Student: The target is a thioredoxin domain-containing protein from Gluconobacter, with this sequence: MSSGLLSRRSVVFGTVGLAVAVGYGASKLAGTGVRRGMPIDRLMPGKAVSGPVGFGLSGPGGVRYALASRRGVPFLLHVWATWCPPCRHELPGLAAFMKTWGPDCPVVPVAVSSGSPEEIHAFLERNEVAGLPVWAVAGEDLKAWCGNRALAIPVTFLIDGAGCIRATAAGSLDWAAPGAPAALRRVLAATSA

The starting minibinder is: QKKFSPEEKREVLANMDKTAKTFEERAKVLWNLVRQVDEEEEPELYNEIMAKFVKYGLLPEPE

The two are predicted to dock like this:
């Protein structure tokens, strides 16, 4: 919309689109009391509840990445999309978290049903999210792995060394919380035990 | 991407149960609609689009 940054908006989109605003709070970046998300320790591991994740990801320039290559290494699979206003609200905090953690950060963000990696990259640039890795996944591949579960996003899966889900956080996480890195280290240690 | 009037957007929404069956199809249609809508200028249409995202299980129920 030509007035995408309409008076006091803020959001998003362009957004606001995305953000936004909605019952998700997307237009309320300033002063609205938007929830920041759940604590990362919501992901403490339980029983394995899926088959092994193995679908491929597409990156810029035709790069492919097979999640099956991560066997033996627990990680977080964070599913977001360009069409998801609460996801967009979460992304700056996630990007900062990953930058602080460094190149071996165990979080793998993937954009579902959001177009090509190049389109996803352009989206992130327009929304001023720097440093987030660009991985695309097809919705049908993700649904095939998730089975008949509703796949509402954002969602974060704790994936164990066998490639199976050990915890699910439905909704945004608070990546900016001061204890977030320590919480993730505890989650991963518990998954490896 | 085709630009729609508000009336055309509502027509697209009303027909989605017939015209979009998969996760991917639904996400693409709804995204194309919502990016054309300013929530402050058209809050009712915006909320109608968001309700479809929730109905189809693409976004969670709001708080």
């Amino acid at each position: 919309m030509s007035s995408g940054l309409l008076s006091r908006r803020s959001v998003v989109f362009g957004t606001v689109g995305l953000a936004v605003a909605v019952g998700y709070g997307a237009s309320k970046l300033a002063g609205t009391g938007v929830r920041r998300g759940m604590p990362i320790d919501r992901l403490m591991p339980g029983k394995a509840v899926s088959g092994p994740v193995g679908f491929g990801l597409s990156g810029p320039g035709g790069v492919r990445y097979a999640l099956a290559s991560r066997r033996g290494v627990p990680f977080l699979l964070h599913v977001w999309a360009t069409w998801c206003p609460p996801c967009r609200h979460e992304l700056p905090g996630l990007a900062a978290f990953m930058k602080t953690w460094g190149p071996d950060c165990p979080v793998v963000p993937v954009a579902v049903s959001s177009g090509s990696p190049e389109e996803i990259h352009a989206f992130l640039e327009r929304n001023e999210v720097a440093g987030l890795p660009v991985w695309a996944v097809a919705g049908e591949d993700l649904k095939a792995w998730c089975g008949n579960r509703a796949l509402a996003i954002p969602v974060t899966f704790l994936i164990d060394g066998a490639g199976c889900i050990r915890a699910t956080a439905a909704g945004s996480l608070d990546w900016a919380a001061p204890g977030a890195p320590a919480a993730l280290r505890r989650v991963l240690a518990a998954t490896s035990a | 991407q085709k630009k729609f009037s508000p009336e055309e957007k509502r027509e697209v929404l009303a027909n989605m149960d017939k015209t979009a069956k998969t996760f991917e199809e639904r996400a693409k249609v709804l995204w194309n609609l919502v990016r054309q809508v300013d929530e402050e200028e058209e809050p009712e249409l915006y909320n109608e689009i968001m309700a479809k995202f929730v109905k189809y299980g693409l976004l969670p129920e709001p708080e």

All structures and binding effects here are predictions, and none of the binders has been made or tested.

What does F23Y, in the binder's second helix, do?

Tutor: It is predicted to stabilize the complex greatly. F23 rests against the target's W83, V112, S113, G139 and L151. In a shifted pose, tyrosine keeps those neighbours, reaches target K143 and forms a hydrogen bond to the backbone of L151, while its own backbone bonds to target E140. The likely advantage is a hydroxyl that finds a partner while the ring stays packed. This candidate becomes the parent sequence, on which further replacements are made.

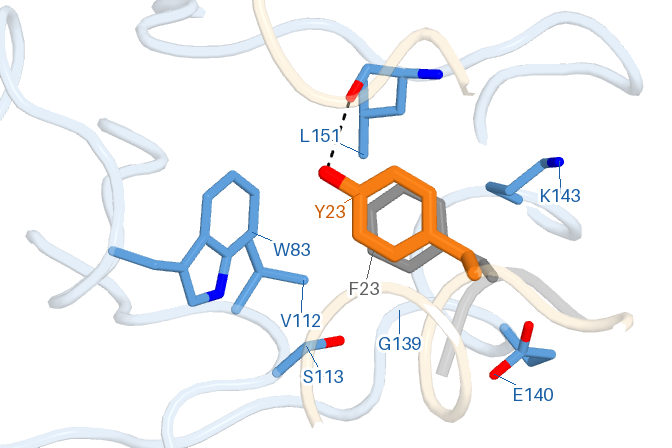
F23Y, with the old side chain in gray, the new one in orange and target residues, including W83, E140 and L151, in blue. Here and below, any dashes link polar atoms that lie close in one sampled model; the description keeps to bonds found in a majority of the models.

Student: What about A27L, a turn further along that helix?

Tutor: It ranks far worse than the parent sequence. A27 lies against target W83, but with leucine the binder cannot be placed reliably. The helix probably approaches the tryptophan too closely to admit a larger side chain, so alanine stays.

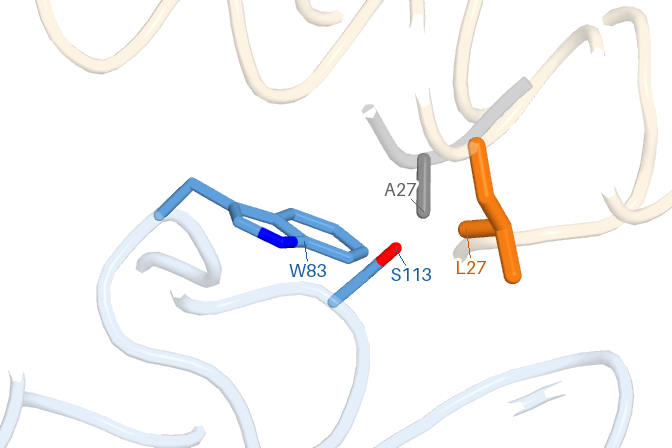
A27L beside target W83 and S113.

Student: How does T22D, in the loop before the helix, fare?

Tutor: It is predicted to be harmless, though no help. T22 touches target E140, whereas aspartate, which shares that residue's negative charge, has no lasting partner. As the pose moves, binder Y23 leaves target V112, S113 and G139, while binder W31, F53 and L59 pick up target R88, P85 and P86, respectively. These changes may cancel out. The parent sequence keeps threonine.

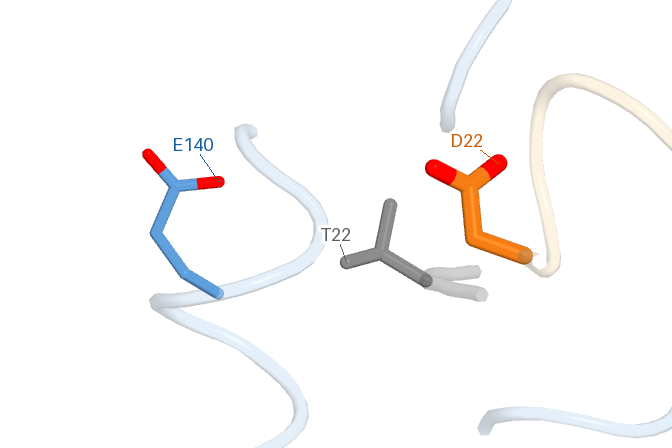
T22D with target E140.

Student: And E63Q, at the binder's C-terminus?

Tutor: The modelled interaction is essentially unchanged. E63 lies against target R35 and forms a salt bridge with it, while neutral glutamine makes no persistent contact in the adjusted pose. A charge pair at a chain end may be too mobile and exposed to contribute much. E63 is retained.

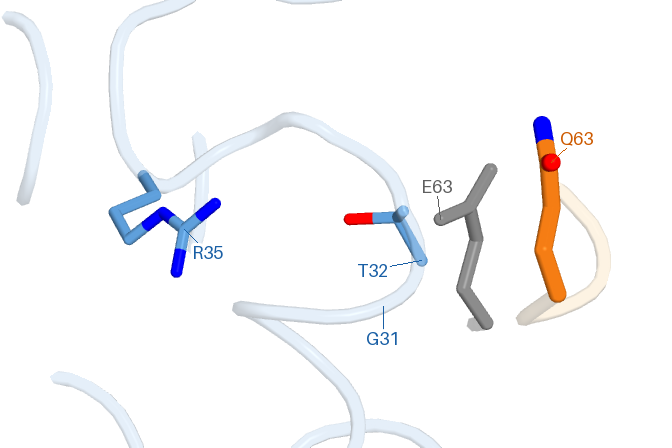
E63Q near target G31, T32 and R35.

Student: What happens with Y56W, in the binder's third helix?

Tutor: This replacement is expected to hurt badly, and it is dropped. Neither ring has a steady contact with the target. The pose shifts and binder L59 gains target P86, but that does not explain the result. The larger ring might disturb the binder's own packing.

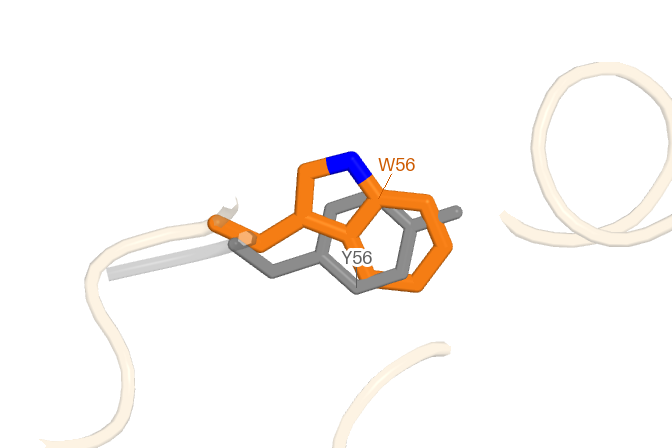
Y56W, with no target residue near enough to be drawn.

Student: How about W31F, in the second helix?

Tutor: The modelled interaction gets much weaker. Phenylalanine meets target T82 and W83 just as tryptophan does, yet the binder moves and its Y23 loses the backbone hydrogen bond to target E140. The broader tryptophan ring may hold the helix in a position that a smaller ring cannot maintain, even with the same neighbours. W31 stays.

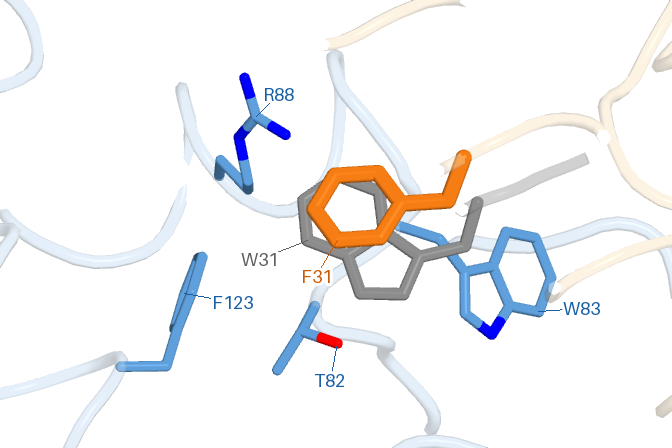
W31F among target T82, W83, R88 and F123.

Student: What does Y23S do in that same helix?

Tutor: It is predicted to destabilize the complex. Tyrosine covers a patch that includes target W83, K143 and L151, and makes hydrogen bonds with E140 and L151. Serine only grazes L151, and the binder adopts a different pose. A hydroxyl apparently needs a long enough side chain to deliver it to the target's backbone. Tyrosine is kept.

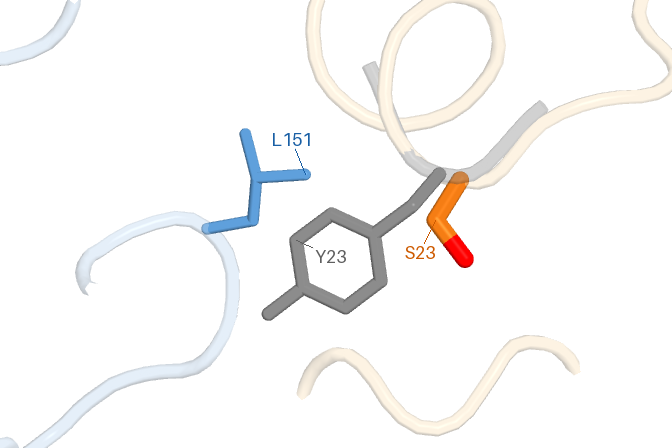
Y23S and target L151, with the old binder superimposed on the new pose.

Student: And P60A, in the binder's C-terminal loop?

Tutor: That candidate ranks far worse, so proline remains. The backbone of P60 forms a hydrogen bond with target Y24, while that of alanine pairs with the backbone of target I153. The accompanying shift also separates binder Y23 from target G139, E140 and K143. Proline restricts backbone motion, so it may set a loop shape that suits the rest of the interface.

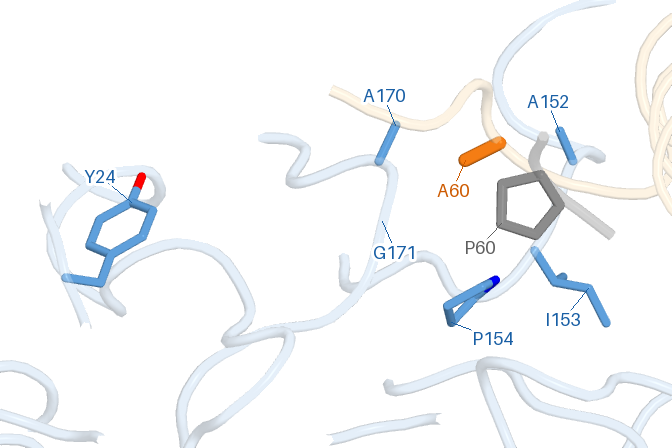
P60A with nearby target residues, including Y24, A152 and I153.

Student: What is the prediction for L59W, next door?

Tutor: It is predicted to be very harmful. L59 nestles among target Y24, W83, C84 and P85, a largely nonpolar surface that suits an aliphatic side chain. With tryptophan, no dependable bound arrangement emerges. Excess bulk is a plausible cause, though there are no trustworthy new contacts to confirm it. The parent sequence is unchanged.

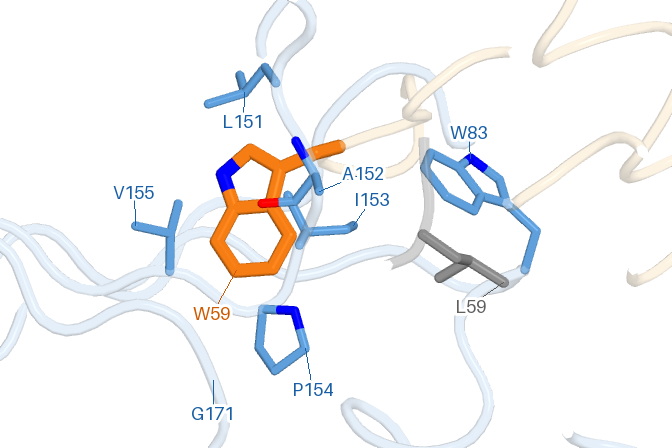
L59W overlaid on the earlier design's pose, near target W83, A152 and I153.

Student: How does P60V compare with the parent sequence?

Tutor: It is predicted to destabilize the complex severely, and is set aside. Where proline offers its backbone to target Y24, the valine candidate has no well-defined placement. Valine is nonpolar and close to proline in size, but like alanine it lacks the ring. Together, the two replacements suggest that backbone shape is what matters here.

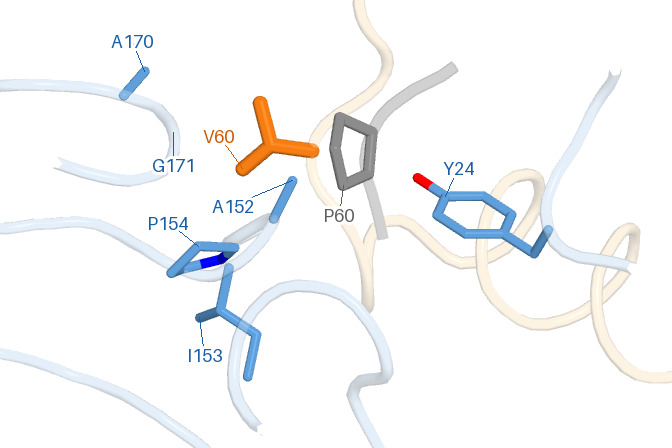
P60V overlaid on the earlier design's pose, with target Y24, I153 and A170.

Student: What about A27T, in the second helix?

Tutor: The modelled interaction becomes far weaker. Threonine still touches target W83, as alanine does, but the pose shifts and binder Y23 loses its hydrogen bond to the backbone of target L151. Taken with leucine, this suggests that even modest extra bulk displaces the helix. A27 is kept.

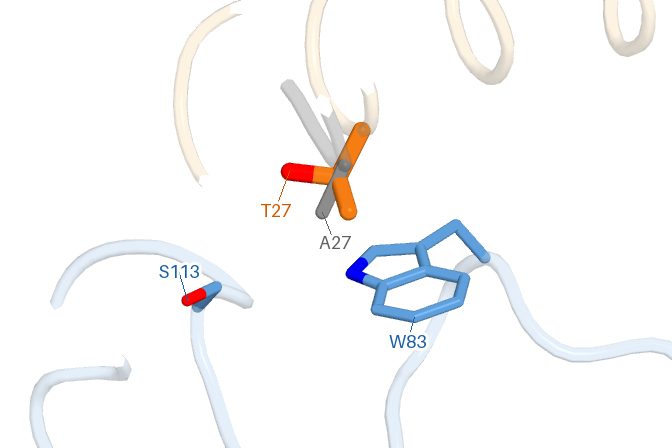
A27T next to target W83 and S113.

Student: And L59I, in the C-terminal loop?

Tutor: It is predicted to be helpful, and this candidate becomes the parent sequence. Isoleucine sits against target P86, giving up leucine's contacts with Y24, W83, C84 and P85. In the shifted pose, binder W31 reaches target R88, binder F53 meets target P85, and binder E39 forms a salt bridge with target R35. Meanwhile, binder Y23 moves off target V112, S113 and G139. Isoleucine has leucine's size but branches nearer the backbone, so it may let the binder settle more favorably without the crowding suspected for tryptophan. No single new contact can be credited.

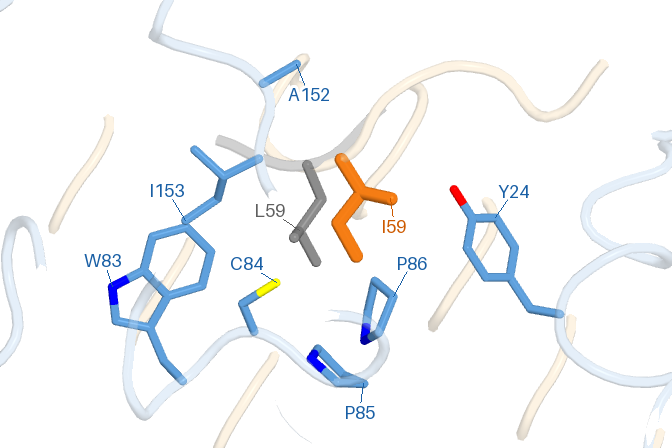
L59I amid target residues including Y24, W83, P85 and P86.

Student: What does E61P do, further along the loop?

Tutor: It ranks about level with the new parent sequence. E61 has no regular partner on the target, and proline only brushes target Y24, which binder V54 also meets as the pose adjusts. The loop seems to tolerate stiffening here without profiting from it, so the replacement is not carried forward.

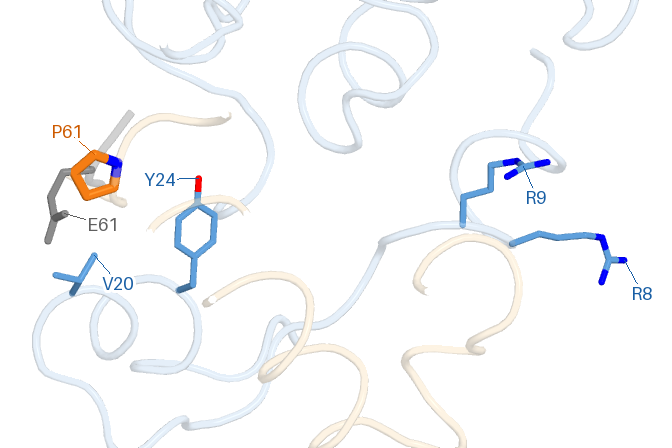
E61P with target R8, R9, V20 and Y24.

Student: And E61Y, at the same position?

Tutor: That is expected to hurt a great deal. Although glutamate has no steady target contact to lose, the tyrosine candidate cannot be positioned with any certainty, so contacts offer no explanation. Proline also removes the charge and is tolerated, which points tentatively to tyrosine's bulk or its effect on the loop's shape. E61 stays.

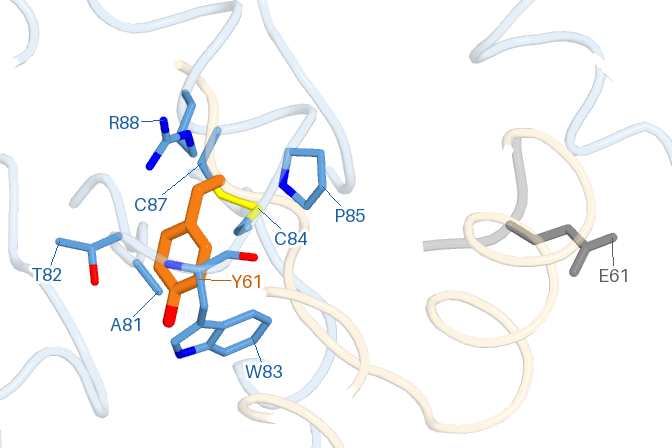
E61Y overlaid on the earlier design's pose, with target residues including W83, P85 and R88.

Student: How does Y23V, in the second helix, fare?

Tutor: It ranks worse and is not kept. In this parent sequence, Y23 lies against target W83 and L151 and bonds to the L151 backbone. Valine holds no lasting contact, and as the binder moves, its E24 loses a hydrogen bond to target S113. Phenylalanine, serine and valine all lack tyrosine's combination of reach and a hydroxyl, which may be why each ranks below it.

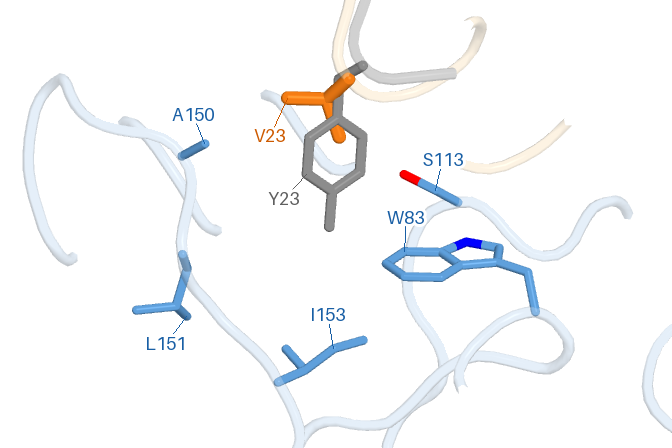
Y23V near target W83, S113 and L151.

Student: Which design ranks best overall?

Tutor: The one carrying F23Y and L59I, which ranks far better than the start and has a confidently predicted interface. Its sequence is: QKKFSPEEKREVLANMDKTAKTYEERAKVLWNLVRQVDEEEEPELYNEIMAKFVKYGLIPEPE

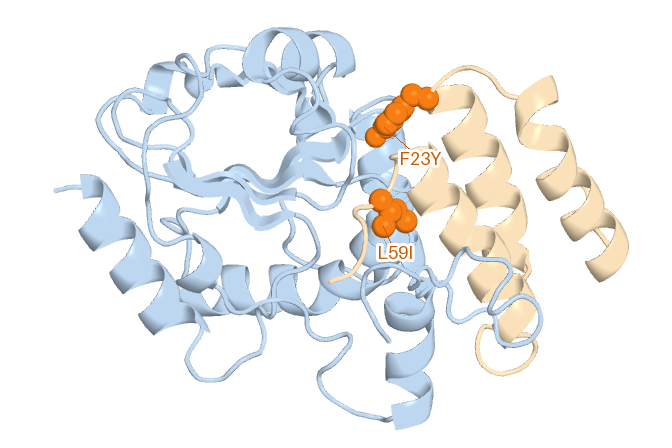
The whole final complex, with the target in pale blue, the binder in pale orange and the side chains from F23Y and L59I as orange spheres.

Student: What does this target want from a binder?

Tutor: The predictions favor close nonpolar packing around target W83, supplied by binder Y23, A27, W31, F53 and L58. In the binder's second helix, they prefer tyrosine at 23, whose hydroxyl reaches the backbone of target L151, a small alanine at 27 and a broad tryptophan at 31. In its C-terminal loop, they prefer isoleucine at 59, against target P86, and proline at 60, which in the final model rests on target A152, I153 and A170.

Other modelled contacts surround these. Binder G57 and L58 pair backbone to backbone with target A152 and I153, and binder M50 and F53 cover target P85. Binder E24 bonds to target S113, and binder E39 pairs with target R35. None of those binder positions is varied here, so their individual worth is unknown. Binder E63 ends up paired with target R42, although its charge seems dispensable in the earlier parent sequence.

The predictions argue against larger side chains at binder positions 27, 56 and 59, smaller ones at 23 and 31, the loss of proline at 60, and tyrosine at 61. Positions 56 and 61 also call for caution with bulky rings even where a residue has no steady contact with the target.